# Fitting a nanobody to Immunity protein 51

The starting design is a 125-residue nanobody that rests its three CDR loops and part of its framework against Immunity protein 51 from Chryseolinea. All structures and binding changes here come from computation, not experiment.

Target sequence: MSLLSSTRYKFSFRPAYGSDKMLIEFITGAEREEFLPDFLDALKSFNPKLESTLDLWMNDEIQVNVNSDLGNFSLSKDIWGFAFAWADENQQCVKKISDLLAHDHRFEAVDHLDKV

Starting nanobody: QVQLQESGGGLVQPGGSLRLSCAASGLTSDNYILGWFRQAPGKEREFVAMIWLSNGSTDYADSVKGRFTISRDNGKNTVYLQMDSLKPEDTAVYYCAAKLILPGLGPGGRTPTSWGQGTQVTVSS

Predicted complex (target, then binder):
């Protein structure tokens, strides 16, 4: 009996607007309580470790900084549901995270054409 | 200075409908998202729906998909929330909200949210 959803989270690997830096945008599902545990579980073979949490209260945004064997990256979410993973100083890390997510059954890579 | 004024709240029976309006002023471009949040007593304010002024794209919280529709007046900065099939758990103060999306920035543009004063919606028999 397969009652499991095949995907819970949709994401796009794309340039940040007005930049040549790539990021991951989480389009669907990042608001779920299971998101952060599932995201970290998808990366578990690279030993992700939450290093710090920043409360960017003026923007209603939380940023989590993560160390891993893939390198350091940041994960953020705001009250509108915008959620990102990025690492401007380690673009290979972001690329490898995207590849890992694309092979995880909970995550689906999609094209997101209209982000400004 | 962005200013937001909500209207249209009230008391309605379960299964009923209401339409909220939000008049926005002080918008400096079409690079805003406008939307609705709600806050029930003792709970945190939560996202309900948004619309991108630049292209009309919309998004909704899972709890309201299929029941609520966000829209805007063509040529005006008035945003509406049509709420159908209302349930007691939809009872809350509903806030209009606006956020400027700055060009050239990735994670949300890191701009603050502007808030209206709120309008009460009560769903009760």
């Amino acid at each position: 009996m397969s009652l499991l959803s095949s995907t819970r989270y949709k994401f796009s690997f794309r340039p940040a607007y007005g930049s040549d830096k790539m990021l991951i945008e989480f389009i669907t599902g990042a608001e779920r309580e299971e998101f952060l545990p599932d995201f970290l579980d998808a990366l578990k073979s690279f030993n992700p470790k939450l290093e710090s949490t920043l409360d960017l209260w003026m923007n209603d945004e939380i940023q989590v900084n993560v160390n891993s064997d893939l390198g350091n990256f940041s994960l953020s979410k705001d009250i509108w549901g915008f959620a990102f993973a990025w690492a401007d100083e380690n673009q290979q890390c972001v690329k490898k995270i995207s590849d890992l997510l694309a092979h995880d059954h909970r995550f689906e890579a999609v094209d997101h054409l209209d982000k400004v | 200075q962005v200013q937001l004024q909500e209207s249209g709240g009230g008391l309605v029976q379960p299964g009923g409908s209401l339409r909220l309006s939000c008049a926005a002023s002080g918008l400096t471009s079409d690079n805003y998202i406008l939307g609705w949040f709600r806050q029930a007593p003792g709970k945190e304010r939560e996202f309900v729906a948004m619309i991108w002024l630049s292209n009309g794209s919309t998004d909704y919280a899972d709890s309201v998909k299929g029941r609520f529709t966000i829209s805007r007046d063509n040529g005006k900065n008035t945003v509406y929330l049509q709420m159908d099939s209302l349930k007691p758990e939809d009872t809350a103060v509903y806030y209009c909200a606006a956020k400027l999306i700055l060009p050239g920035l990735g994670p949300g543009g890191r701009t603050p949210t502007s808030w209206g004063q709120g309008t009460q919606v009560t769903v009760s028999s």

Numbering is sequential along each chain, not by an antibody scheme. The binder's Ile33, Phe37, Met50, Ala97, Lys99 and Thr113 surround target Trp80. In CDR3, Pro103 meets target Tyr17, Pro107 lies against target Phe84 and Trp86, and Arg110 reaches target Glu61 and Gln63. Each mutant is made from the template, the best nanobody so far.

## Around target Trp80 and the neighbouring strands

How do Pro112Gln and Thr113Met in CDR3 affect binding?

Predicted binding suffers, and the template stays. Gln112 picks up target Met58 and Asn59, but Met113 only rests against target Asp60, Ile79 and Trp80, without threonine's hydrogen bond to Trp80. That polar link may matter more than added bulk.

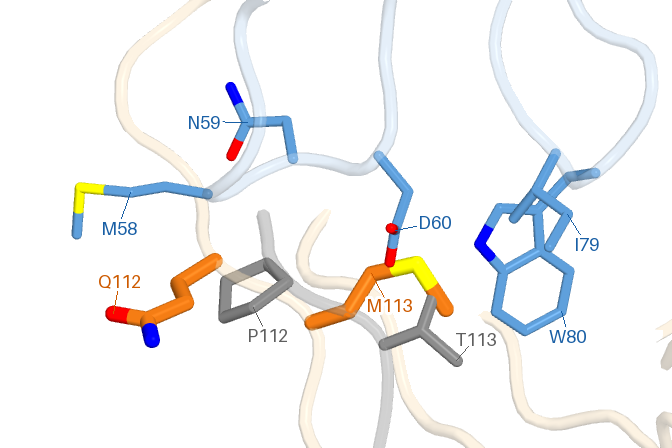
Thr113Met and Pro112Gln near target Met58 and Trp80, with old side chains gray, new ones orange and target residues blue. Dashes in these pictures mark polar contacts in a single prediction; a bond that most other predictions lack is treated as absent in the text.

Do Lys99Arg and Thr113Asn in CDR3 hurt binding?

No, they are predicted to help, and both enter the template. Arg99 stays against target Trp80 and adds a salt bridge to target Asp78. Asn113 keeps the hydrogen bond to Trp80 and adds one to target Asp60. Both appear to suit the acidic surroundings of this tryptophan.

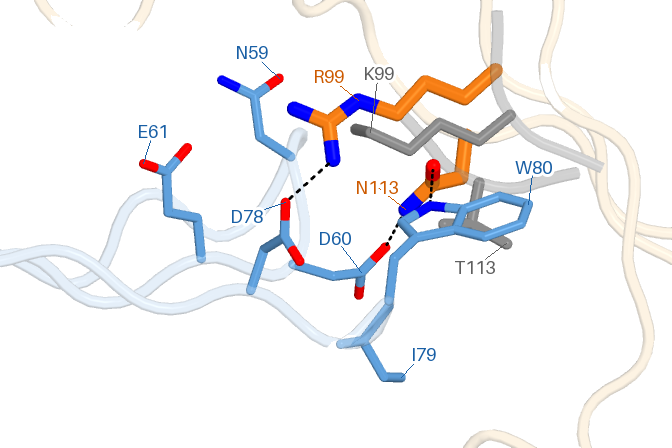
Thr113Asn and Lys99Arg near target Asp60, Asp78 and Trp80.

Is Trp52Phe with Pro107Tyr worth making for tighter binding?

Probably not: predicted binding looks unchanged, so neither is kept. Tyr107 trades target Trp86 for a broader patch including Arg14, Glu25 and Val116, while Phe52 in CDR2 lets go of target Lys115. Gains and losses may cancel.

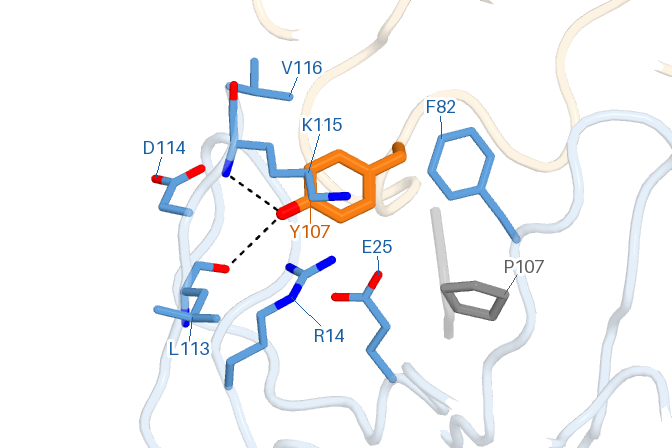
Pro107Tyr, overlaid near target Arg14, Glu25 and Phe82.

After Arg99Ser and Gly106Phe, how does the mutant compare with the template?

It is predicted to bind far worse. Ser99 still touches target Trp80 but loses the salt bridge to target Asp78, which binder Arg110 takes up. Phe106 meets target Trp86 but gives up glycine's backbone hydrogen bond to target Asp88. The replacement contacts apparently do not compensate.

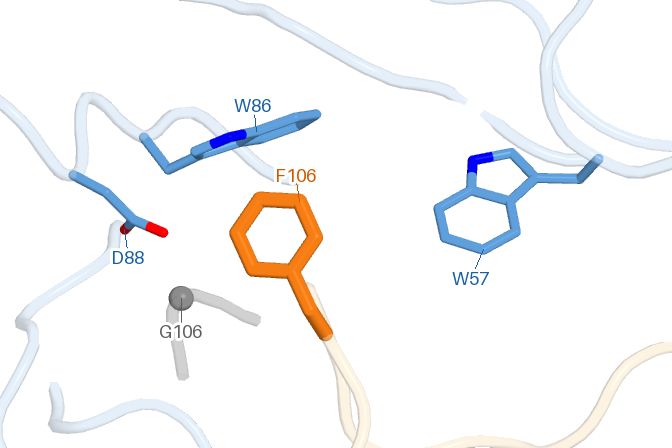
Gly106Phe, overlaid near target Trp57, Trp86 and Asp88.

What do Asn55Met and Pro107Met do to binding?

They weaken it in the prediction. Met55 in CDR2 reaches target Val116, but Met107 finds no lasting partner where proline lay on target Phe84 and Trp86. Since tyrosine was tolerated at 107, lost packing seems a likelier cause than lost rigidity alone.

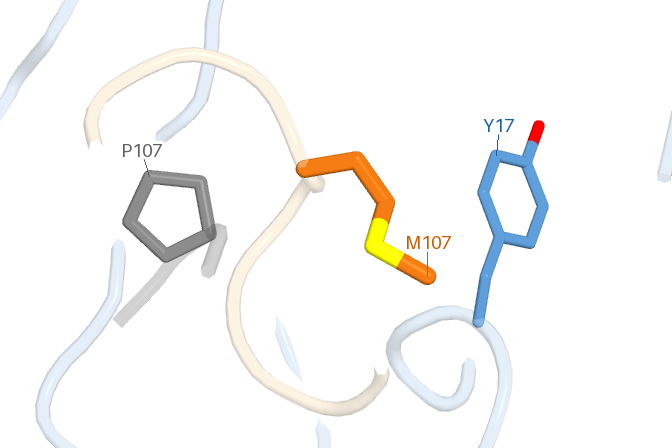
Pro107Met, overlaid with target Tyr17 in view.

Would Gly35Asp and Arg99Pro harm binding?

Yes, predicted binding suffers badly, and the mutant cannot be placed reliably. Gly35 in CDR1 grazed target Trp80, so aspartate may force a charge into a tight space. Proline cannot supply arginine's salt bridge and may distort the base of CDR3.

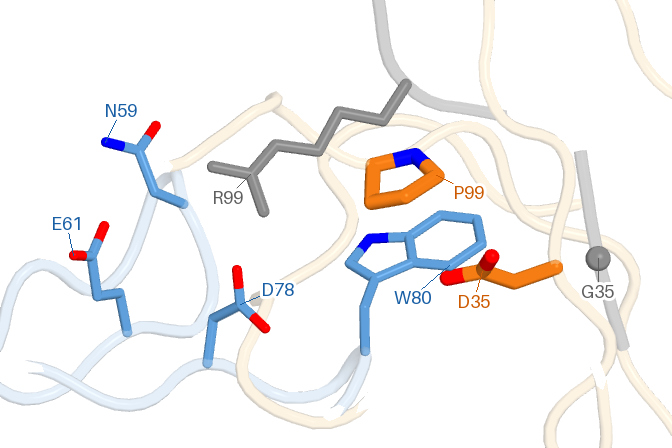
Arg99Pro and Gly35Asp, laid onto the template's pose near target Asp78 and Trp80.

Is Arg99Tyr with Ile101Ala worth synthesizing?

No, it is expected to bind far worse. Tyr99 lies against target Trp80 and Phe82 but has no charge for target Asp78, and the short Ala101 scarcely reaches target Tyr17, where isoleucine sat. Either loss could be responsible.

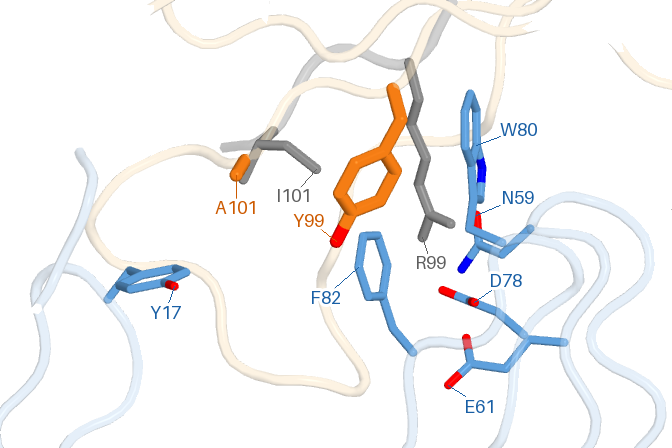
Arg99Tyr and Ile101Ala near target Tyr17, Asp78 and Trp80.

How does a mutant carrying Ile33Trp and Asn113Phe compare with the template?

Its computed binding is far worse, with no dependable placement. Both original residues touched target Trp80, so larger rings may crowd it. Phenylalanine also cannot reproduce asparagine's side-chain hydrogen bonds.

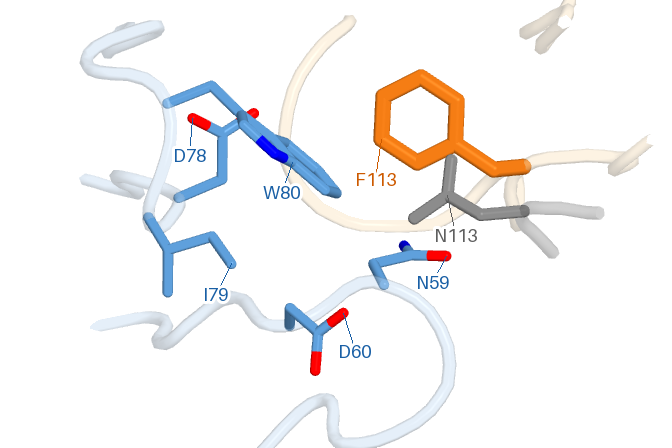
Asn113Phe near target Asp60, Ile79 and Trp80.

What is the effect of Arg99Trp with Gly109Val?

Predicted binding falls sharply, and how the mutant sits is uncertain. Gly109 had no stable contact to lose, though valine could strain the loop. The likelier problem is position 99, as every mutant replacing its arginine fares badly.

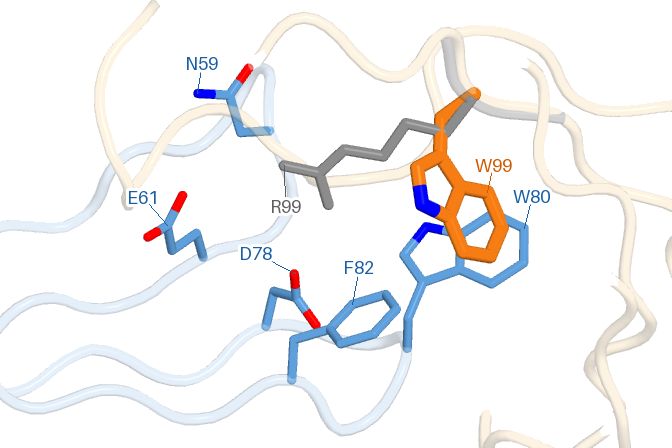
Arg99Trp, laid onto the template's pose near target Asp78 and Trp80.

## CDR2 and the target's C-terminal tail

Does pairing Trp52Phe with Gly108Leu hurt binding?

No, modelled binding improves, and both join the template. Where glycine had no lasting contact, Leu108 in CDR3 nestles against target Tyr17, Phe82 and Phe84. Phe52 keeps target Phe82 and Lys115 and adds Tyr17 and Val116. Trp52Phe brought no net gain beside Pro107Tyr, suggesting that the nonpolar leucine, or this particular pairing, matters.

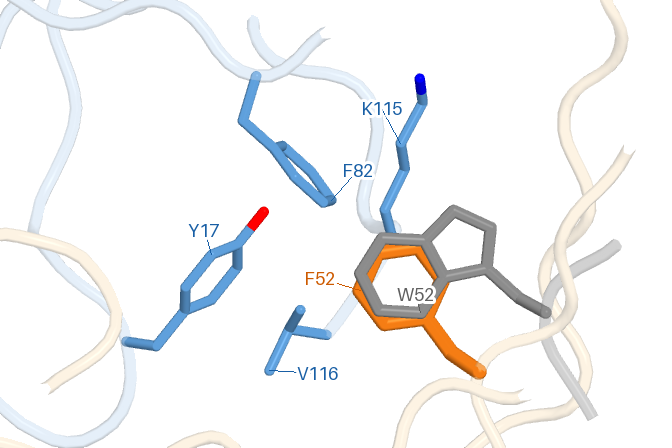
Trp52Phe near target Tyr17, Phe82, Lys115 and Val116.

Are Ser54Arg and Ser57Asn worth making for a tighter hold?

Likely so: predicted binding improves, and both are carried forward. Ser57 only brushed target Lys115, whereas the longer Asn57 lies against it and hydrogen-bonds to the backbone of target Asp114. Arg54 merely grazes target Tyr17, although binder Asn31 gains a hydrogen bond there. A better grip on the tail plausibly contributes.

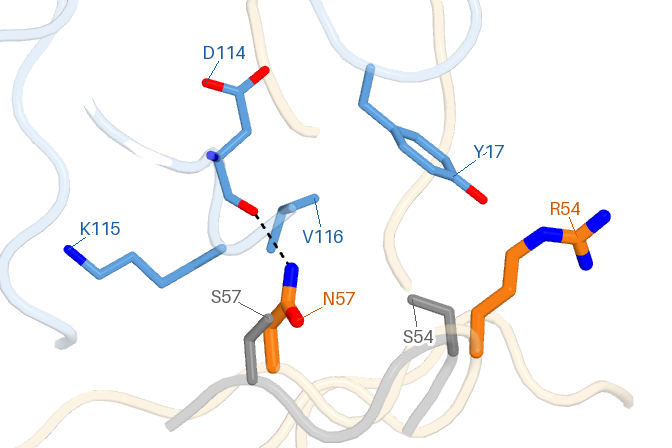
Ser57Asn and Ser54Arg near target Tyr17, Asp114 and Lys115.

## CDR3 beside target Gln63 and Asp88

Following Arg110Val and Pro112Thr, how does binding compare with the template's?

It is predicted to be far worse. Val110 loses arginine's hydrogen bond to target Gln63 and finds no new partner, while position 112 hardly touches the target before or after. Lost polar reach or an altered loop shape could explain the drop.

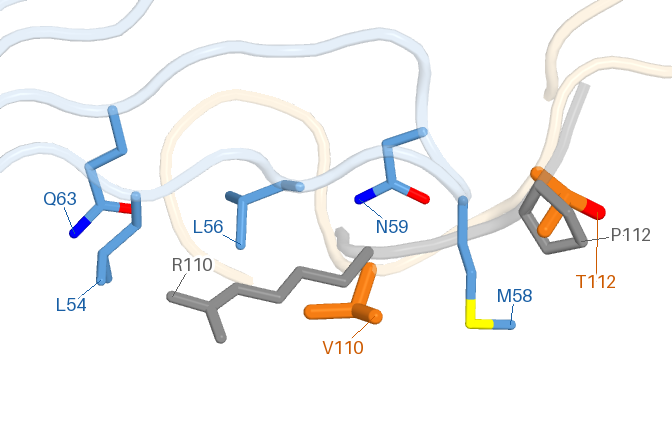
Arg110Val and Pro112Thr near target Leu56, Asn59 and Gln63.

How does binding respond to Leu105Lys and Gly106Thr?

It improves in the prediction, and the template takes both. Position 105 has no settled contact either way. Glycine at 106 only skimmed target Trp86, but threonine fits against target Ala16, Trp86 and Asp88 and hydrogen-bonds to Asp88. Binder Gly104 also gains backbone hydrogen bonds with target Tyr17 and Gly18, suggesting a better-seated loop.

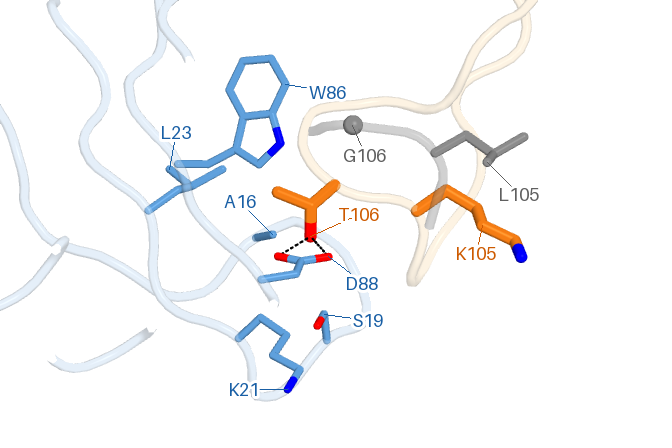
Gly106Thr and Leu105Lys near target Ala16, Trp86 and Asp88.

## Around target Tyr17 and the adjoining tail

Do Arg54Ser and Gly104Pro cost any binding?

Yes, the predicted loss is large. In this template Arg54 hydrogen-bonds to target Tyr17, which Ser54 does not. Pro104 loses the backbone bonds to target Tyr17 and Gly18, probably because proline lacks an amide hydrogen and restricts the backbone.

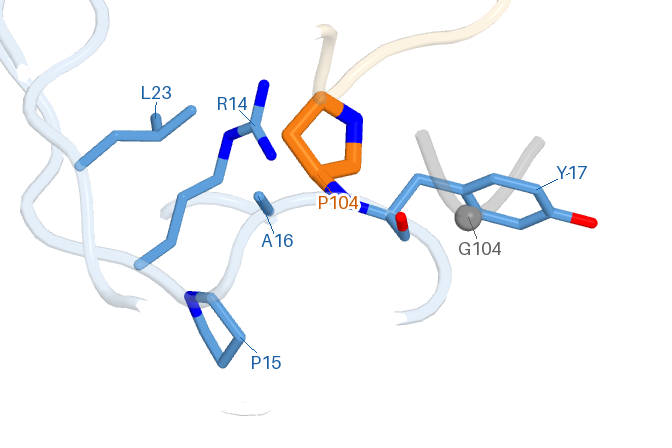
Gly104Pro, overlaid near target Ala16 and Tyr17.

Is Gly35Asn with Phe52Asp worth ordering?

No, computed binding is far worse, and no trustworthy pose emerges. Aspartate puts a charge where phenylalanine lay against target Tyr17 and Val116, and Asn35 may crowd target Trp80.

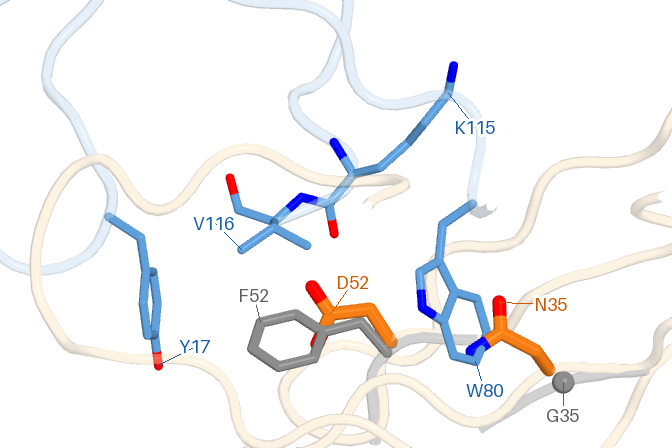
Phe52Asp and Gly35Asn, laid onto the template's pose near target Tyr17, Trp80 and Val116.

With Pro103Gly and Thr106Phe, how does the mutant compare with the template?

It is expected to bind far worse. Gly103 only brushes target Tyr17, where proline rested, and Phe106 leaves threonine's site by target Trp86 and Asp88. Binder Gly104 loses its backbone bonds too, as if the loop tip has come unseated.

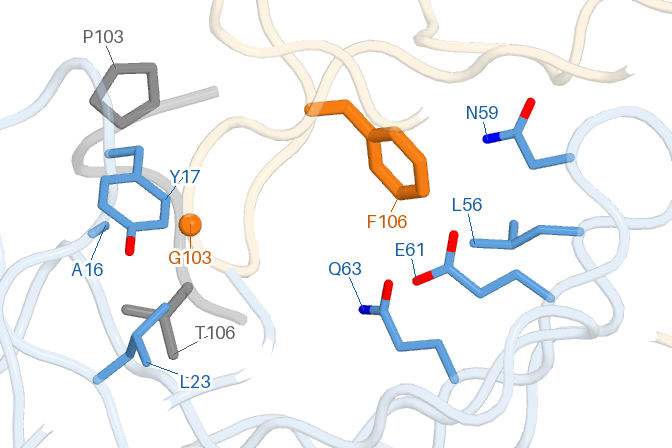
Thr106Phe and Pro103Gly, overlaid near target Tyr17, Asn59 and Glu61.

What effect do Arg54Ser and Asn57Ser have together?

Predicted binding suffers, so the template stands. Ser54 drops the hydrogen bond to target Tyr17, and Ser57 bonds to the backbone of target Lys115 instead of Asp114. The decline is milder than when Arg54Ser came with Gly104Pro, suggesting that the proline did harm of its own.

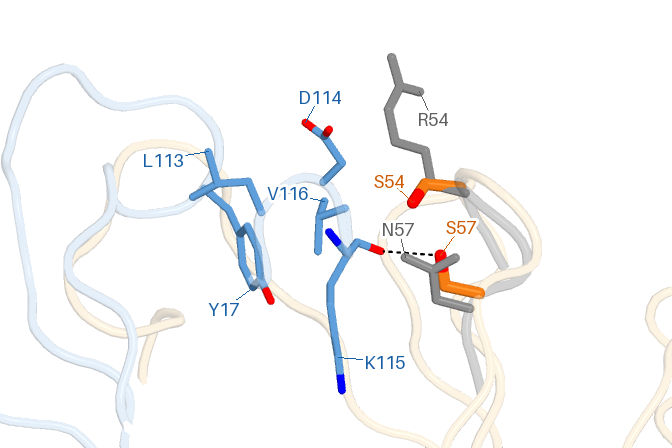
Asn57Ser and Arg54Ser near target Tyr17, Asp114 and Lys115.

## The whole interface

The best design carries Trp52Phe, Ser54Arg, Ser57Asn, Lys99Arg, Leu105Lys, Gly106Thr, Gly108Leu and Thr113Asn. It is predicted to bind far better than the start, with a confidently modelled interface.

Final nanobody: QVQLQESGGGLVQPGGSLRLSCAASGLTSDNYILGWFRQAPGKEREFVAMIFLRNGNTDYADSVKGRFTISRDNGKNTVYLQMDSLKPEDTAVYYCAARLILPGKTPLGRTPNSWGQGTQVTVSS

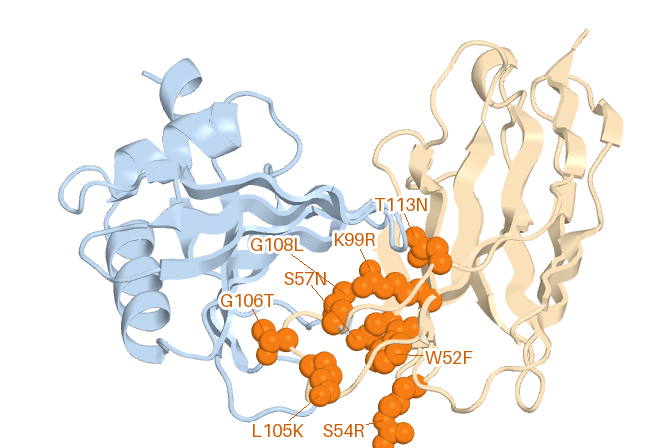
The final complex, with the target pale blue, the binder pale orange and side chains that differ from the start as orange spheres.

Because mutations came in pairs, single-position preferences are inferences. The predictions favor a nonpolar cradle for target Trp80, built from binder Ile33, Phe37, Phe47, Met50 and Ala97. At its rim they favor Arg99, salt-bridged to target Glu61 and Asp78, and a compact hydrogen-bonding Asn113.

Along CDR3, they favor nonpolar Ile101 and Pro103 against target Tyr17, Gly104 for backbone pairing, a small polar Thr106 by target Asp88, Pro107 and Leu108 on the aromatic strands, and a long polar Arg110 reaching target Gln63. In CDR2, aromatic Phe52 and polar Arg54 and Asn57 hold target Tyr17 and the tail.

The predictions argue against replacing binder Arg99, enlarging Gly35, shortening positions 101, 103 or 110, or placing an acid at 52, proline at 104, or bulky nonpolar side chains at 106 or 113.